# Swaps in a minibinder against an HTH gntR-type protein

The surface covered by this binder takes in the target's extended N-terminal segment, the end of a nearby helix with the loop that follows it, and the end of a second helix. The target is an HTH gntR-type domain-containing protein from Actinomycetota, and the binder is an 81-residue minibinder that meets it with two helices.

Target sequence: MIVVIDPKSPTPPFEQLRAQVVEQTRAGSLAAGTRLPTVRRLAEDLGVAPGTVARAYRELEADGLIETRGRNGSFIRPQGDPGEQAVQEAARAYADRVLRLGVSPEQALAYARAALGA

Starting binder sequence: SRPLLEAQQALWPRLFKIFQAVKKVYNTELRAAIAAGDAERAAEVERVLGGRLQRLADRLYRLQKRIREEKREVAEEEGIQ

Co-folded model of the target and the binder:
Amino acid sequence: MIVVIDPKSPTPPFEQLRAQVVEQTRAGSLAAGTRLPTVRRLAEDLGVAPGTVARAYRELEADGLIETRGRNGSFIRPQGDPGEQAVQEAARAYADRVLRLGVSPEQALAYARAALGA
Amino acid sequence: SRPLLEAQQALWPRLFKIFQAVKKVYNTELRAAIAAGDAERAAEVERVLGGRLQRLADRLYRLQKRIREEKREVAEEEGIQ
């Protein structure tokens, strides 16, 4: 696992770590079943606080990209397209919310495009 | 010394830019090789581009460590004044 934290980035370190794990799972460099370093070990290796790593791991788990196997640690989940399930759930949640507010599907797509910077 | 610190601080973002460029190519090539089921190509991408990416990451880590050390030395020197 190759992670570099940019201390001058406006992006918080926990988000930088989270995003790089996602990137590597999507690229295939972090295979399903790969065991992640402990929070303490990775924090030491990256020169960041343990709470930073713990937060990134919690968010990855919440998005379904990693799973905790009790005292055995955390592992990359077996998926065909890592993170696609979380993306599909986010899209579903957006649609439900905006349609419930009376926004037309066409207008909902326009809002989504604007939010993505397209 | 302050000039050394400033040179080190200027170098880090340039190396990071190169690291990001190599990472982008590495991710694209690895994904393509895996999608094609080409294990030999994936192994070559990992050996060549993965190796370069690891060496760049190591350089960035060591440089950041030196920057932290040099900041302490400069602060001590200027704090004596």

All structures and effects on binding described here come from computed models of the complex, not from measurement. Each trial alters the template, meaning the best design so far, and is compared with it.

## Trial 1: Y61N

Suppose Y61N is swapped in: is that an upgrade for binding? Yes, a predicted upgrade. On binder helix 2, Tyr61 only grazes the target's Asp45, whereas Asn61 hydrogen-bonds to the backbone of target Val3. A short amide seems well suited to the exposed backbone of this extended segment. Binder Arg68 also gains a backbone hydrogen bond to target Gly47, while binder Leu30 loses contact with target Ala27. Y61N enters the template.

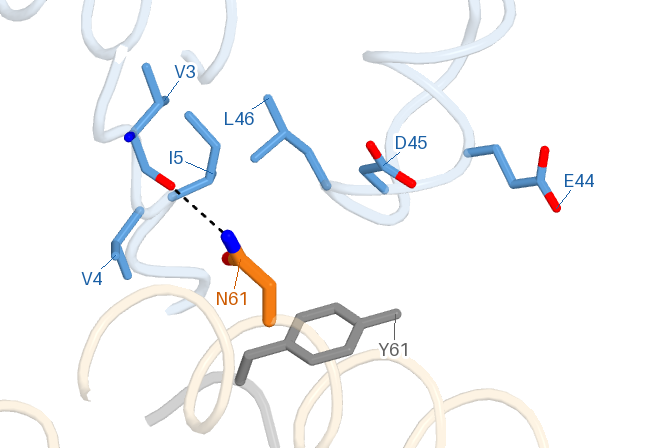
Y61N near target Val3, Val4, Ile5 and Glu44 to Leu46, with the old side chain gray, the new one orange and target residues blue. Here and below, any dashes link polar atoms that lie close in one sampled model; some don't hold up in repeat predictions, and the text doesn't count them.

## Trial 2: F19I

Does F19I bring stronger binding than the template's? No, predicted binding weakens sharply. Phe19, on binder helix 1, rests against the target's Ile2 and Val4. With isoleucine, the binder cannot be placed reliably, so there are no new contacts to read. The shorter, branched side chain may be unable to span both hydrophobic residues.

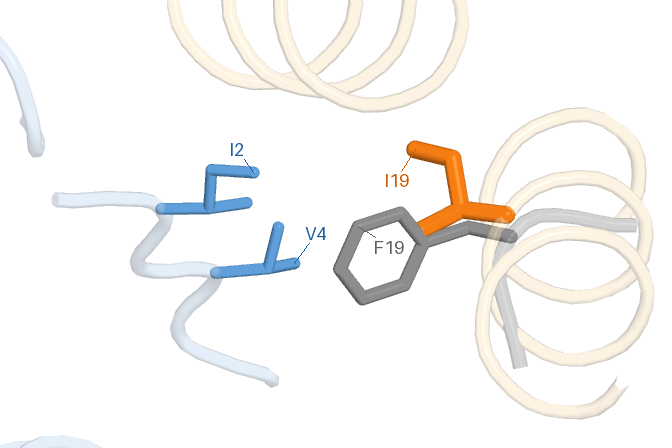
F19I beside target Ile2 and Val4.

## Trial 3: F16M and L60V

Is the variant with F16M and L60V a stronger or a weaker candidate? Weaker, the models suggest. Binder Met16 still meets target Val4 and Asp6, and binder Val60 still meets Val4, but the binder's Trp12 loses its contact with that valine. Slimmer side chains may loosen the cluster around it, though neither swap can be blamed individually.

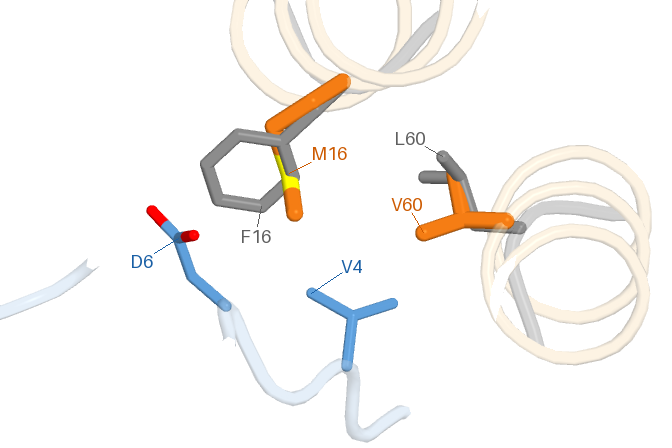
F16M and L60V with target Val4 and Asp6.

## Trial 4: W12I and K65N

Do W12I and K65N weaken or strengthen the association? They weaken it in the prediction. On binder helix 1, Trp12 lies across target Val4 through Pro7, while Ile12 makes no lasting contact. On helix 2, position 65 goes from brushing target Glu44 to bonding with the backbone of target Asp45, and binder Gln64 gains a backbone hydrogen bond to target Ile5. Losing the broad ring plausibly outweighs both new bonds, but the swaps are not separated here.

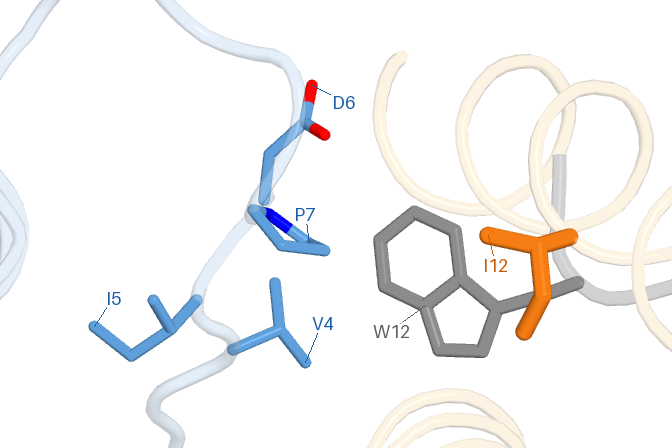
W12I beside target Val4, Ile5, Asp6 and Pro7.

## Trial 5: K23E

How does predicted affinity change with K23E? It falls. Lys23 on binder helix 1 forms a salt bridge with the target's Glu23. The replacement glutamate finds no stable partner, probably because like charges repel, and binder Asn27 loses its hydrogen bond to the same target residue. New salt bridges, from binder Arg31 to target Glu23 and from binder Lys65 to target Asp45, apparently do not compensate.

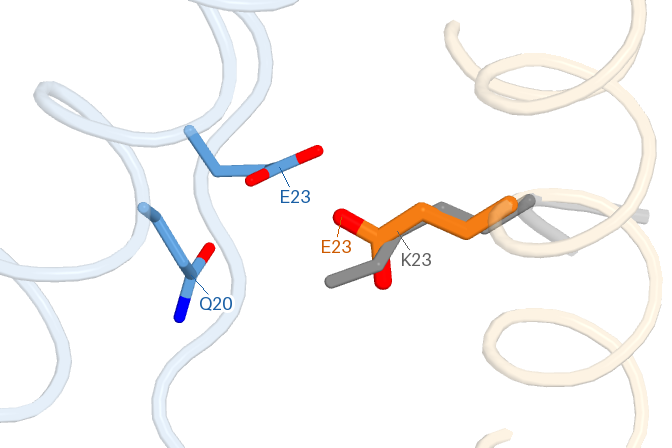
K23E with target Gln20 and Glu23.

## Trial 6: L53A

What does L53A do to the interaction? It tightens the modelled interaction. On binder helix 2, alanine touches target Ile2 just as leucine does. Elsewhere, binder Asn27 gains contact with target Ala27, and binder Leu30 with target Gly28. Removing bulk may let helix 1 settle closer to the target, and alanine is comfortable in a helix. L53A is carried forward.

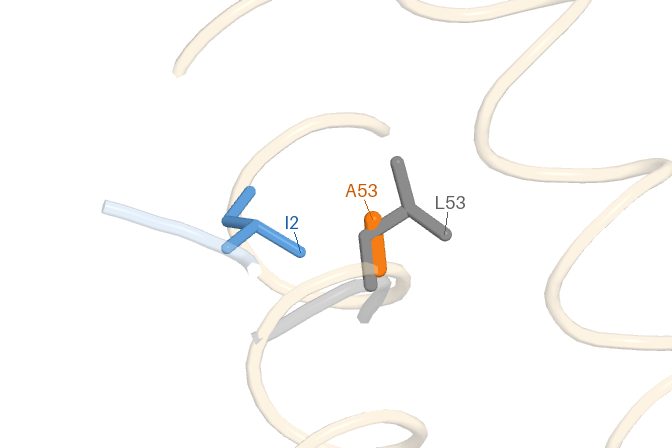
L53A next to target Ile2.

## Trial 7: F16Y

Would swapping in F16Y be an upgrade? No, the prediction is more of a wash. Either ring on binder helix 1 lies against target Val4 and Asp6, and the added hydroxyl appears to contribute little. The template keeps Phe16.

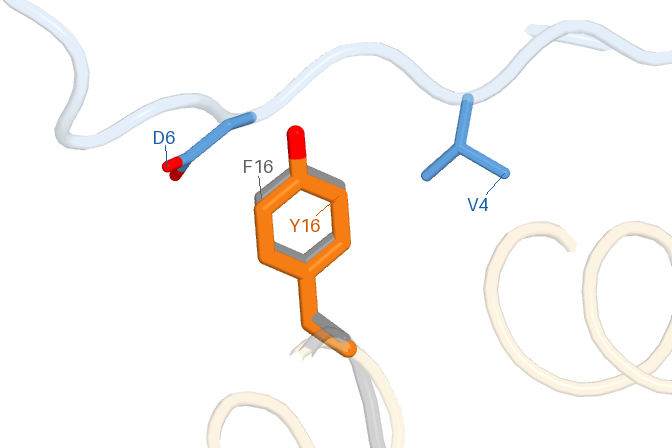
F16Y with target Val4 and Asp6.

## Trial 8: L30Y

Does L30Y give stronger binding than the template's? No, computed binding weakens. Leu30 on binder helix 1 sits against the target's loop at Gly28 and Ser29. Tyrosine keeps those contacts and adds target Ala27, but binder Asn27 loses its own contact with that alanine. The larger ring may prop the helix away from the loop.

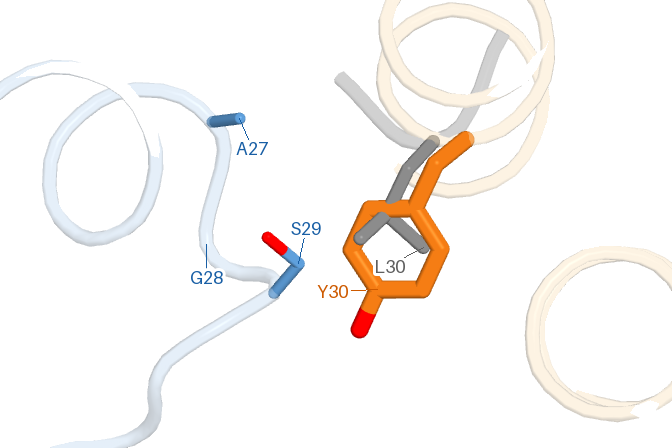
L30Y beside target Ala27, Gly28 and Ser29.

## Trial 9: Y26H and L30F

Do Y26H and L30F make a stronger or a weaker candidate? A much weaker one, by prediction. Tyr26 on binder helix 1 bridges target Ile2 and Ser29, while histidine holds neither. At binder position 30, phenylalanine keeps target Gly28 but trades Ser29 for Ala27. Binder Asn27 and Ala53 also lose target Ala27 and Ile2, respectively. Both the missing bridge and crowding at the loop could contribute.

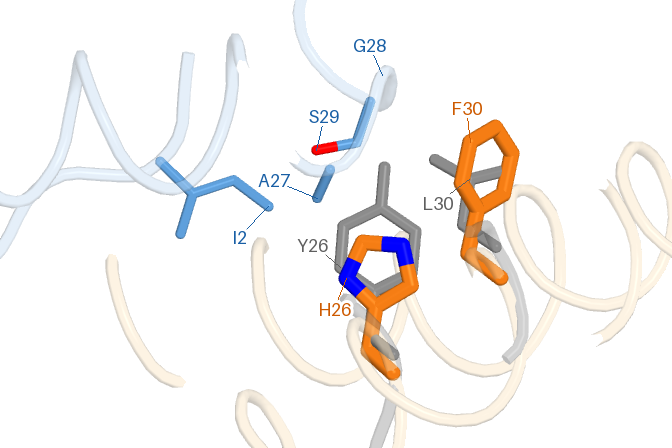
Y26H and L30F with target Ile2, Ala27, Gly28 and Ser29.

## Trial 10: W12K

Does W12K weaken or strengthen the association? It greatly weakens the modelled association. Where binder Trp12 covers target Val4 through Pro7, lysine only skims Pro7, and binder Ala53 loses target Ile2 as well. A flexible, charged chain is probably a poor substitute for the flat indole surface.

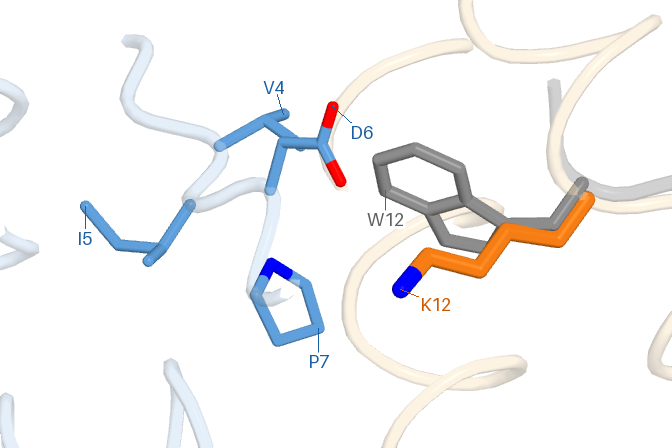
W12K alongside target Val4 through Pro7.

## Trial 11: R31D

What happens to predicted affinity with R31D? It falls steeply. Arg31 on binder helix 1 leans on target Ala27, which aspartate hardly reaches, and binder Trp12 loses target Ile5. These modest contact changes do not fully explain so large a drop. An added negative charge in the region of the target's Glu23 may play a part.

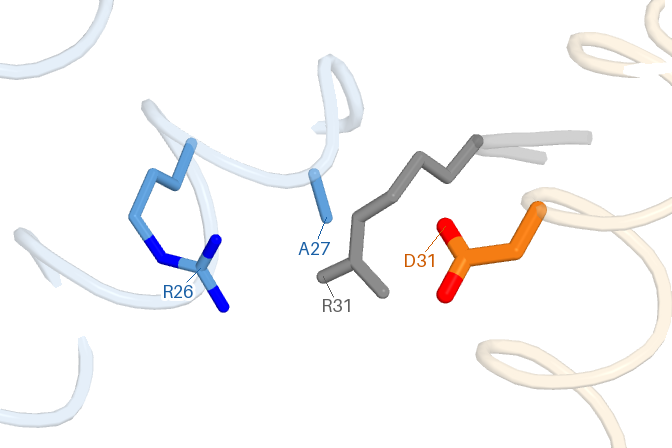
R31D near target Arg26 and Ala27.

## Trial 12: N27L and L30T

What do N27L and L30T do to the interaction? They are predicted to tighten it. Binder position 27 gives up its hydrogen bond to target Glu23, and the leucine instead nestles against target Glu23, Gln24 and Ala27. The smaller binder Thr30 retains target Gly28 and Ser29. Binder Lys23 gains a hydrogen bond to target Gln20, while binder Trp12 loses target Ile5. Broader packing along the target helix may be worth more than one exposed hydrogen bond, but the credit belongs to the pair. Both swaps join the template.

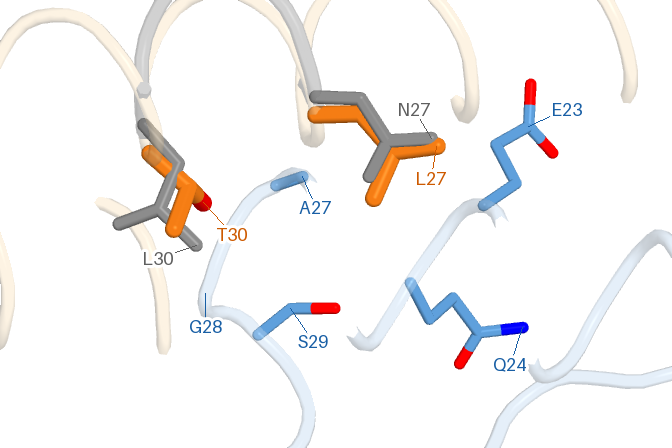
N27L and L30T with target Glu23, Gln24, Ala27, Gly28 and Ser29.

## Trial 13: N61E and R68E

Suppose N61E and R68E go in together: is that an upgrade? No, a large predicted downgrade. On binder helix 2, Asn61 and Arg68 hydrogen-bond to the target backbone at Val3 and Gly47. Neither glutamate keeps a steady contact, and the binder adopts a different pose. A carboxylate cannot donate a hydrogen bond, and the target's Glu44 and Asp45 may repel it. Each swap's share is unknown.

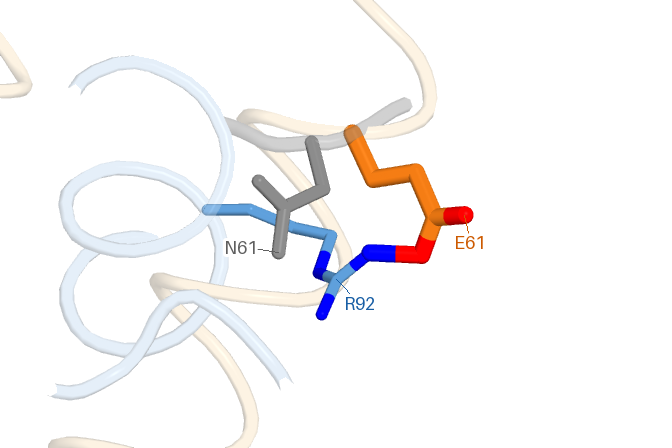
N61E with target Arg92, the old binder laid onto the new pose.

## Trial 14: W12Y

Does W12Y produce stronger binding than the template's? No, binding is expected to weaken. Binder Trp12 presses against target Val4, Asp6 and Pro7, whereas tyrosine makes only glancing contact along that stretch. Being aromatic seems insufficient here, and the area of the double ring probably matters.

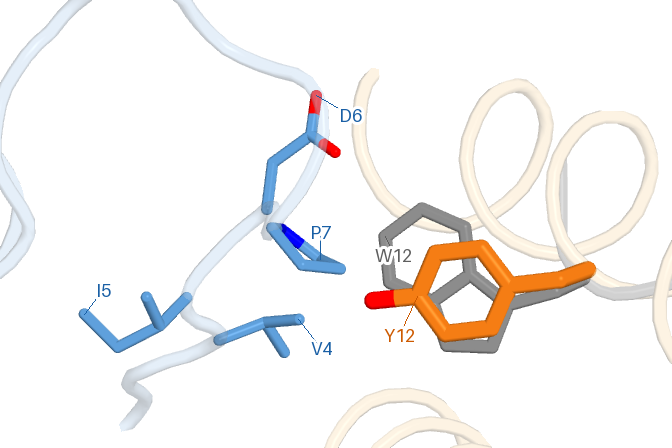
W12Y with target Val4 through Pro7, the old binder laid onto the new pose.

## Trial 15: F19K

Is the F19K variant a stronger or a weaker candidate? Far weaker, according to the models. Binder Lys19 keeps phenylalanine's contact with target Val4 but loses target Ile2. It also brings a charge to a hydrophobic patch, where shedding water is likely to be costly.

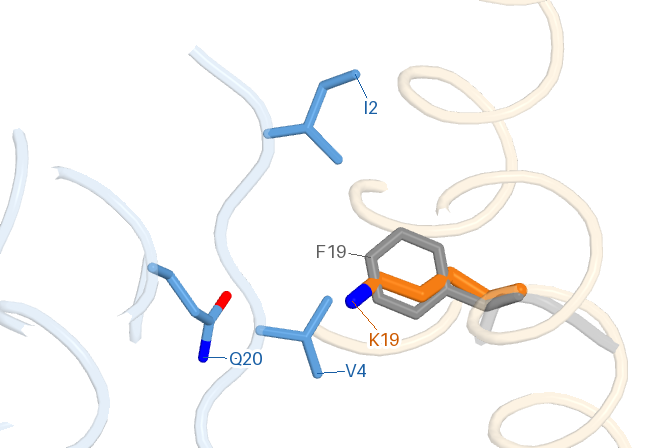
F19K with target Ile2, Val4 and Gln20.

## Trial 16: F16Y

Does F16Y weaken or strengthen the association now that the template carries N27L and L30T? It does neither to any notable degree in the prediction. Binder Tyr16 again preserves the contacts with target Val4 and Asp6, suggesting that the shared ring does the work. Phe16 stays.

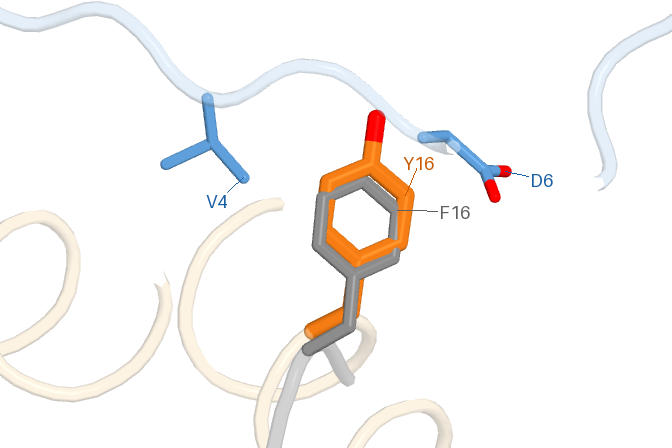
F16Y beside target Val4 and Asp6.

## Trial 17: K65R

How does predicted affinity respond to K65R? It holds about steady. Lys65 on binder helix 2 hydrogen-bonds to the backbone of target Glu44 and rests on target Asp45, while arginine bonds to the Asp45 backbone instead. Either long, positive side chain seems to suit this acidic helix end. The template keeps Lys65.

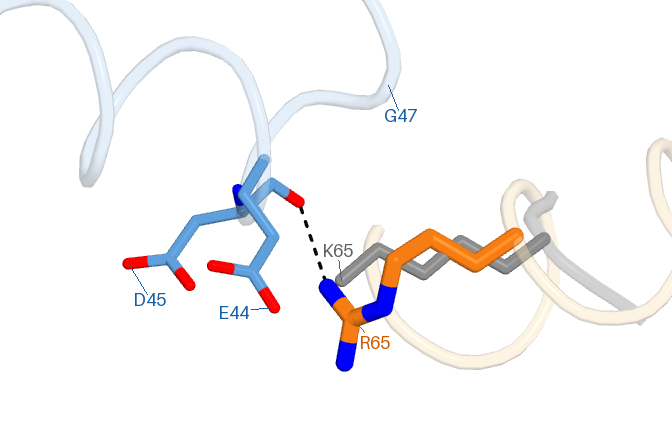
K65R with target Glu44, Asp45 and Gly47.

## The design with Y61N, L53A, N27L and L30T

The best design overall carries these four swaps. Its predicted binding is far better than that of the starting design, and its interface is modelled with confidence.

Final binder sequence: SRPLLEAQQALWPRLFKIFQAVKKVYLTETRAAIAAGDAERAAEVERVLGGRAQRLADRLNRLQKRIREEKREVAEEEGIQ

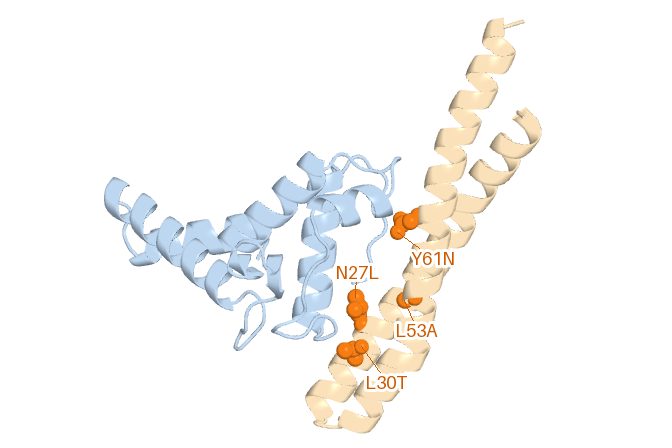
The whole final complex, with the target pale blue, the binder pale orange and side chains that differ from the start as orange spheres.

## What this target wants from a binder

The predictions favor aromatic cover for the target's N-terminal segment: tryptophan at binder position 12, phenylalanine or tyrosine at 16, and phenylalanine at 19. Binder Tyr26 and Leu60 add to that cover, although they are tested only in paired swaps. At binder position 53, small alanine is preferred to leucine.

Against the target's helix and loop from Gln20 to Ser29, the models favor positive Lys23 and Arg31 on the binder, together with the pairing of Leu27 and Thr30. On binder helix 2, they favor side chains that hydrogen-bond to the target backbone: Asn61, lysine or arginine at 65, and probably Arg68.

The predictions argue against smaller or charged replacements at binder positions 12 and 19, bulky rings at 30, and acidic residues at 23, at 31, or at 61 and 68 together.